Q: The target is a UPF0033 domain-containing protein from Betaproteobacteria.

Target sequence: MSEPHSDETLDVIGLNCPMPILRAKKALAAMEAGKILKVLATDKNAPDDFAAFCRQTGHQLLQVHNGEDGVMQMWVKHR

Starting nanobody: QVQLQESGGGLVQAGGSLRLSCAASERLDSNYSVGWFRQAPGREREFLAQISWGTGRKYYAESVKDRTTISRDNAKNTVYLEMNNLNADDTGIYFCAAILYGFIGKESRFAYWGQGTQVTVSS

Here is the predicted structure of the unmutated complex.
């Protein structure tokens, strides 16, 4: 099945708070406005942390998908 | 600064296999991933596969995942690419490259590149 569009993918599997956010912030800073970053994470706090991060920065958390393998997928659109 | 050297290219018969090696000039830390790209004449460079040095996690381009294996040997500081069932479209220059901080498959994010090794598939 196809997944939502993404322009770049960031692997932060195995990293725990605050590292997923710090890596995503760095990745988004290197991307153009309107581009979409797909983030792969295993920290159970990541969806909540990314929601808060997006509210604080103006980025958009478009979708969260929780995989059966324990890998969460998050699509973040750069403001 | 990491330097990368590819080896193992050459002439291969259609239907055959290749095994390429990428030796790094120094020990890679867990933040690196090493990937393989190829460039056919007149085409843009195409991502094939990458492997995370820290976790061993592998990612493959959909177009080649059924016949491609990436692996690493940490003791030799070397990454390998195996590809089976070759055809003429697999002819090109194969590059290894290194990337930091978790990006997957995006050519512009790879910071260190080898010089490339030619693979030619005869029909």
């Amino acid at each position: 099945m196809s997944e939502p569009h993404s322009d770049e993918t960031l692997d932060v599997i195995g990293l725990n708070c605050p590292m997923p956010i710090l890596r995503a912030k760095k990745a988004l800073a290197a991307m153009e406005a309107g581009k979409i970053l797909k983030v792969l994470a295993t920290d159970k706090n990541a969806p909540d942390d990314f929601a808060a991060f997006c509210r604080q920065t103006g980025h958009q958390l478009l979708q969260v998908h929780n995989g059966e393998d324990g890998v969460m997928q998050m699509w973040v659109k750069h403001r | 600064q990491v330097q990368l050297q590819e080896s193992g290219g050459g002439l291969v018969q259609a239907g055959g296999s290749l095994r390429l090696s990428c030796a790094a000039s120094e020990r890679l830390d867990s933040n690196y991933s090493v990937g393989w790209f190829r460039q056919a004449p007149g085409r843009e460079r195409e991502f094939l596969a990458q492997i995370s040095w820290g976790t061993g996690r592998k990612y493959y381009a959909e177009s080649v995942k059924d016949r491609t294996t990436i692996s690493r040997d940490n003791a030799k500081n070397t990454v390998y690419l195996e590809m089976n069932n070759l055809n003429a479209d697999d002819t090109g220059i194969y590059f290894c490259a290194a990337i930091l901080y978790g990006f997957i498959g995006k050519e512009s994010r790879f910071a260190y590149w080898g010089q490339g090794t030619q693979v030619t598939v005869s029909s």

A: Every structure and outcome here comes from computational prediction, with nothing measured.

Q: Numbering sequentially along each chain, the first edit is I104→V in the binder's CDR3 loop. I104 forms a backbone-to-backbone hydrogen bond with target T9 and rests against T9 and D11. True or false: relative to the starting design, this edit would favor binding.

A: True, and the predicted gain is large. Valine keeps the hydrogen bond and the packing with target T9 but no longer leans on D11. It is still beta-branched, which suits strand pairing, and being a carbon smaller may let it fit more comfortably. This variant becomes the incumbent, the design to build on and beat.

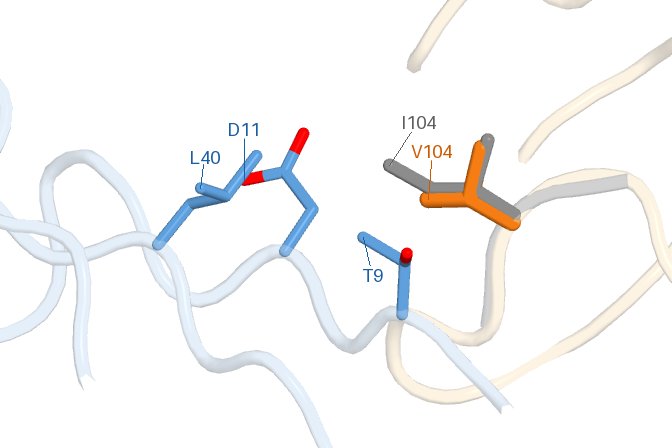
Binder edit I104→V, with the old side chain in gray, the new one in orange, and target T9, D11 and L40 in blue. Here and below, any dashes link polar atoms that lie close in one sampled model; some don't hold up in repeat predictions, and the text doesn't count them.

Q: Next door in CDR3, F103 lies against A27 on a target helix. What's the effect of F103→E on binding?

A: Negative, and strongly so in the prediction. The variant has no reliable placement on the target. Alanine offers a small nonpolar surface, which probably suits a ring much better than a carboxylate that needs water or polar partners.

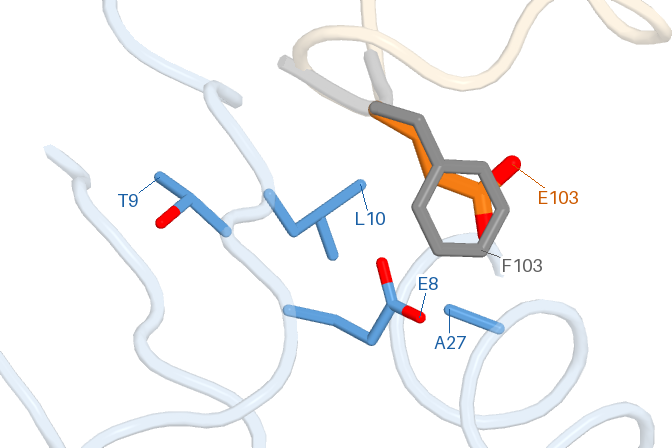
Binder edit F103→E, shown with target E8, T9, L10 and A27.

Q: Binder R109, also in CDR3, forms a salt bridge with E8 on a target strand. Does R109→G leave binding unchanged?

A: No, predicted binding falls steeply, and no convincing complex emerges. Glycine has no side chain to pair with the target's acid, and it may also loosen the loop. The incumbent keeps its arginine.

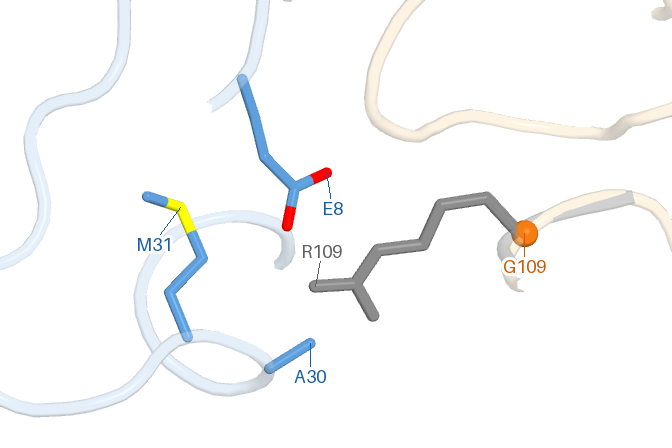
Binder edit R109→G, overlaid on the earlier design's pose, with target E8, A30 and M31.

Q: F103→S replaces the binder ring that touches target A27 with a small polar group. True or false: relative to the incumbent, this would favor binding.

A: False; it is predicted to disfavor binding. Serine only grazes target T9 and L10. Binder R109 now settles against A27, but that apparently cannot make up for the surface the ring covers.

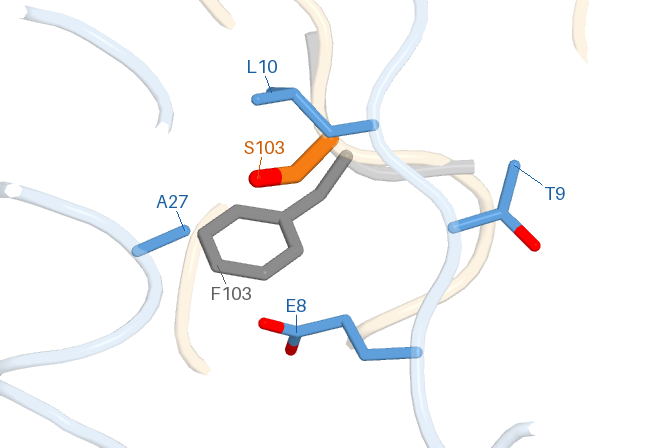
Binder edit F103→S beside target E8, T9, L10 and A27.

Q: K106 in the binder's CDR3 lies along target E8 and forms a salt bridge with it. What does K106→H do to binding?

A: Negative, by a wide computed margin, with the binder's position left uncertain. Histidine is shorter than lysine and mostly uncharged at neutral pH, so it probably cannot maintain the charge pairing.

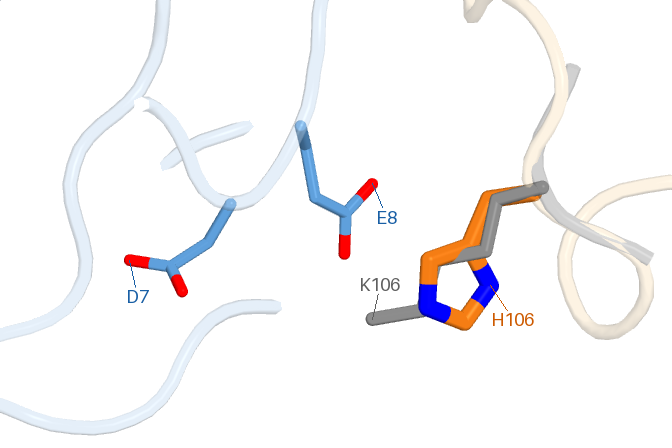
Binder edit K106→H, with target D7 and E8.

Q: Binder G102, in CDR3, makes a main-chain hydrogen bond to the backbone of target D11. Does G102→F leave binding unchanged?

A: No, binding is expected to drop sharply. There is no trustworthy bound structure to inspect, but the close approach of the backbones may leave no room for a side chain. The loop could also need a bend that glycine adopts most easily.

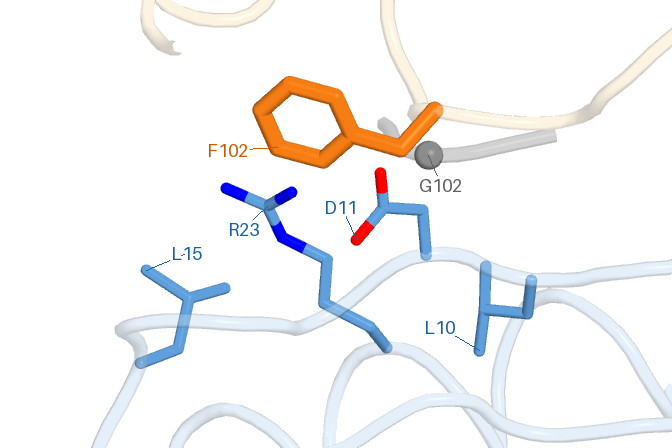
Binder edit G102→F among target L10, D11, L15 and R23.

Q: K106→F puts an aromatic ring in place of the binder lysine paired with target E8. True or false: this would favor binding over the incumbent.

A: False; it heavily disfavors modelled binding, and the variant finds no dependable docking position. Phenylalanine offers nonpolar surface but nothing to balance an acid. Together with the histidine result, this suggests that lysine's charge and reach matter here.

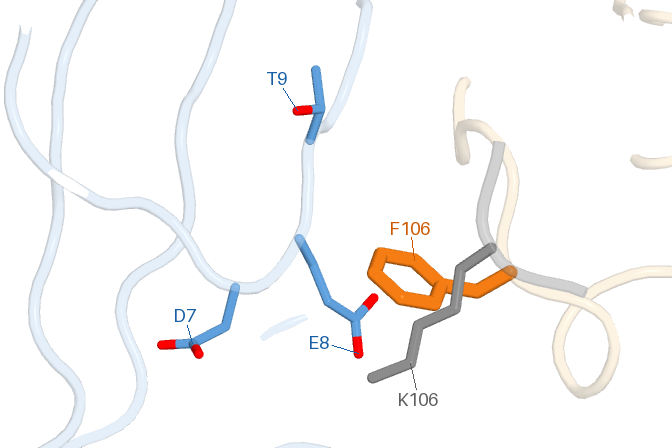
Binder edit K106→F, shown with target D7, E8 and T9.

Q: F103→Y adds a hydroxyl to the binder ring resting on target A27. What's the effect on binding?

A: Positive, with a large predicted improvement. Tyrosine keeps the contact with target A27 and also packs against L10, spanning helix and strand. The ring probably seats better with a polar edge, although no hydrogen bond from the hydroxyl is evident. Y103 joins V104 in the incumbent.

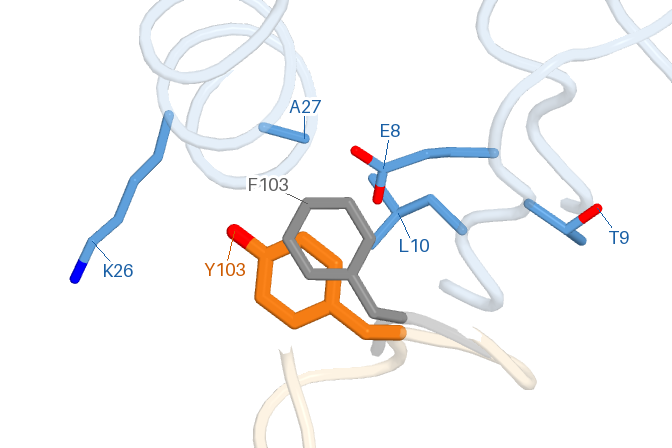
Binder edit F103→Y among target E8, T9, L10, K26 and A27.

Q: In this incumbent, binder R109 pairs with target E8 and donates a hydrogen bond to the backbone of A27. Does R109→W leave binding unchanged?

A: No, computed binding goes far down, and the complex cannot be modelled with confidence. Tryptophan is large but neutral and rigid. Since glycine also fares badly, the likely requirement is a positive, hydrogen-bonding tip on a long side chain.

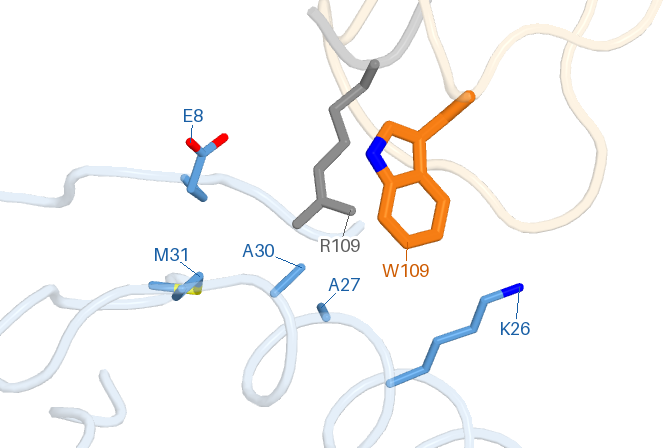
Binder edit R109→W, with target E8, K26, A27, A30 and M31.

Q: G102→T adds a modest polar side chain where the binder's backbone bonds to target D11. True or false: relative to the incumbent, this would favor binding.

A: False; the prediction is much worse and gives no clear binding arrangement. Threonine is smaller than phenylalanine, but it branches right beside the backbone, where it could crowd the target or distort the loop.

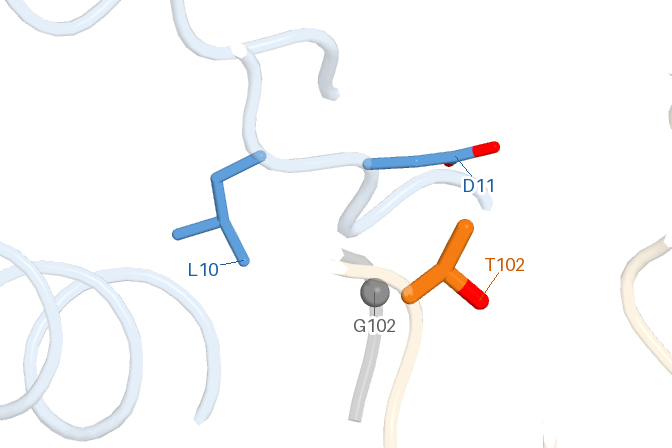
Binder edit G102→T beside target L10 and D11.

Q: G102→L puts a flexible, nonpolar side chain at that same backbone contact with target D11. Its effect on binding?

A: Negative, with another large predicted loss and no credible placement. Aromatic, polar and aliphatic replacements all fare alike, which suggests that the binder benefits from having no side chain here. G102 stays.

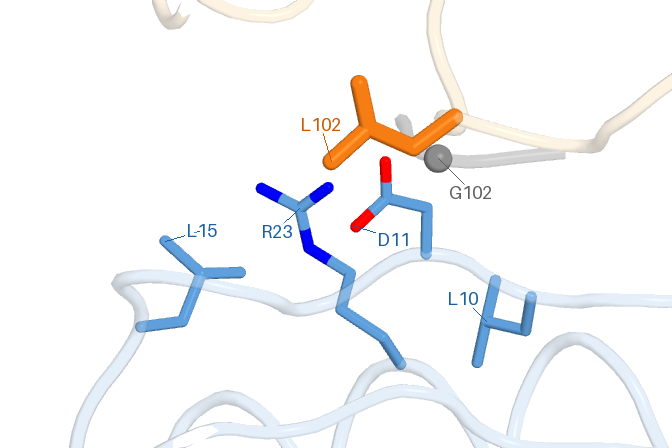
Binder edit G102→L, shown with target L10, D11, L15 and R23.

Q: Binder Y103 sits against target L10 and A27. Does Y103→D leave binding unchanged?

A: No, expected binding goes down greatly, and how the partners would meet is unresolved. As with glutamate, a charge replaces a ring on a nonpolar patch. Lost packing and the cost of stripping water from the acid are plausible causes, perhaps along with repulsion from target E8.

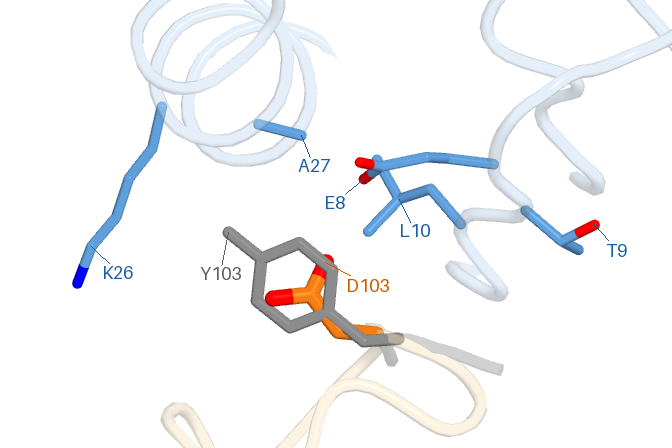
Binder edit Y103→D among target E8, T9, L10, K26 and A27.

Q: Y101 in the binder's CDR3 leans on R23 in the target helix. True or false: relative to the incumbent, Y101→N would favor binding.

A: False; predicted binding is about the same. Asparagine still packs against target R23, so an aromatic ring seems unnecessary for this contact. With no clear gain, the incumbent retains Y101.

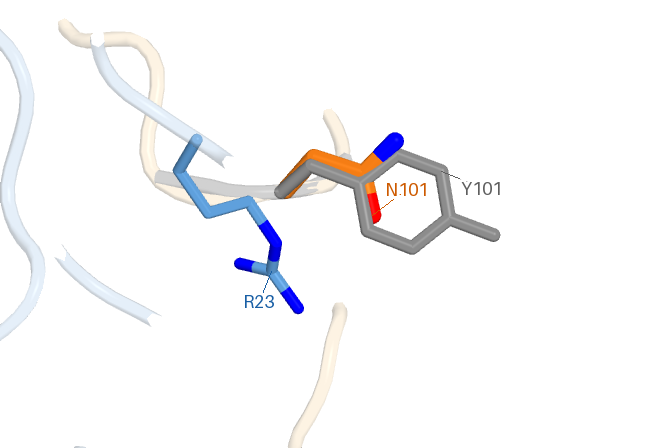
Binder edit Y101→N beside target R23.

Q: Y103→H changes the type of ring at the binder's contact with target L10 and A27. What's the effect on binding?

A: Neutral, as far as the prediction can tell. Histidine touches both L10 and A27, as tyrosine does. That fits a preference for a flat ring with some polarity, without a specific need for the hydroxyl. Y103 remains in the incumbent.

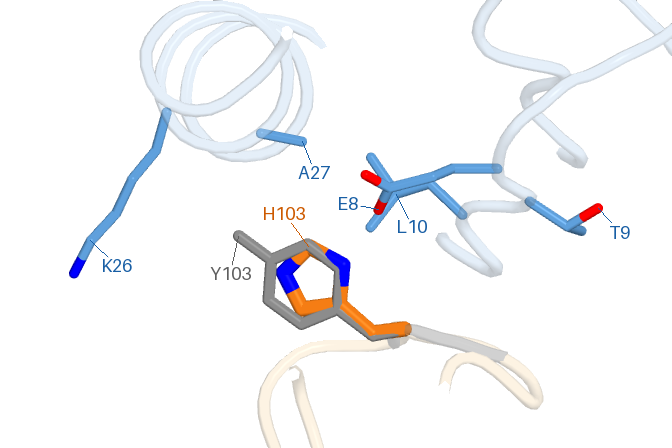
Binder edit Y103→H, with target E8, T9, L10, K26 and A27.

Q: Y101→A puts a methyl side chain where the binder's tyrosine meets target R23. Does it leave binding unchanged?

A: No, modelled binding goes down. Alanine makes only glancing contact with target L10 and R23. Given that asparagine is tolerated, the position probably needs enough length to lie against the arginine.

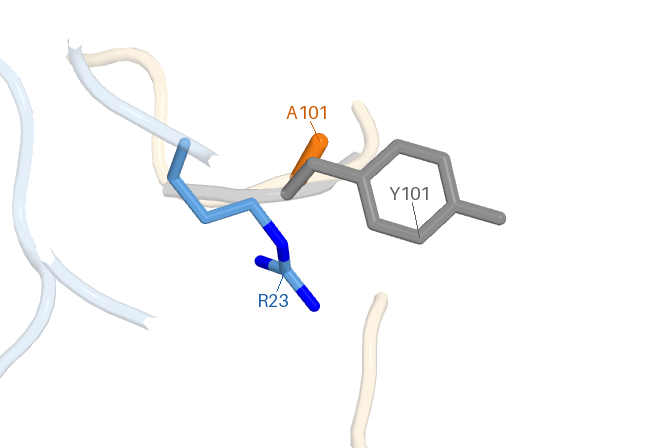
Binder edit Y101→A, shown with target R23.

Q: Binder I99, in CDR3, has no consistent contact with the target. True or false: relative to the incumbent, I99→T would favor binding.

A: True, predicted binding improves. Threonine makes no consistent target contact either, so the contacts do not explain the gain. An indirect effect on the loop's shape is possible. T99 is carried into the incumbent.

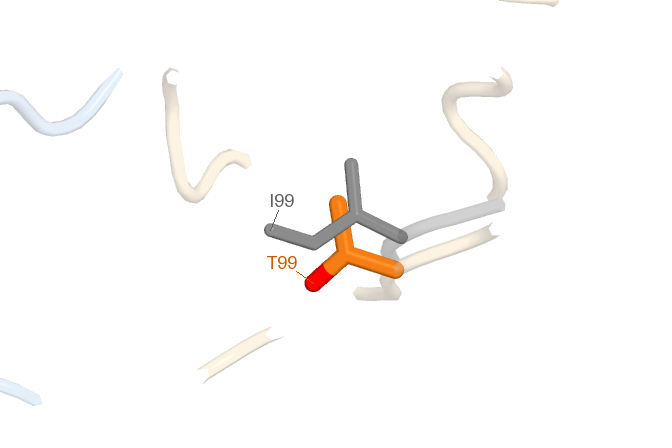
Binder edit I99→T, with no target residue near enough to be drawn.

Q: Which design comes out best overall?

A: The one combining I99→T, F103→Y and I104→V. It is predicted to bind far better than the starting nanobody, and its interface is modelled with confidence.

Its sequence: QVQLQESGGGLVQAGGSLRLSCAASERLDSNYSVGWFRQAPGREREFLAQISWGTGRKYYAESVKDRTTISRDNAKNTVYLEMNNLNADDTGIYFCAATLYGYVGKESRFAYWGQGTQVTVSS

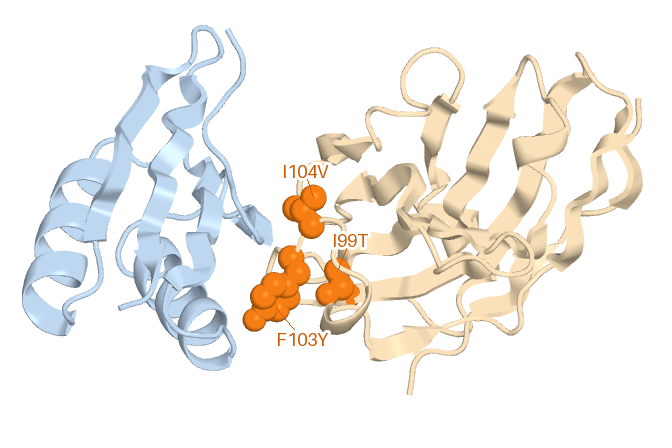
The whole final complex, with the target in pale blue, the binder in pale orange, and the side chains changed from the start as orange spheres.

Q: What does this target want from a binder?

A: The predictions favor a CDR3 that pairs its backbone with the target strand, binder G102 with target D11 and binder V104 with target T9. Glycine is preferred at 102 over every replacement tried, and valine over isoleucine at 104. Between them, position 103 does best with tyrosine or histidine covering target L10 and A27. Long, positive side chains, binder K106 and R109, suit target E8.

Binder position 101 accepts tyrosine or asparagine against target R23, and threonine is favored over isoleucine at 99 for unclear reasons. Outside CDR3, binder N31 hydrogen-bonds to target R23, binder R57 touches target I13, and binder Y59 meets target D11 and L40, though no variant tests their importance.

The predictions argue against acids or serine at binder position 103, added bulk at 102, alanine at 101, and giving up the positive charge at either 106 or 109.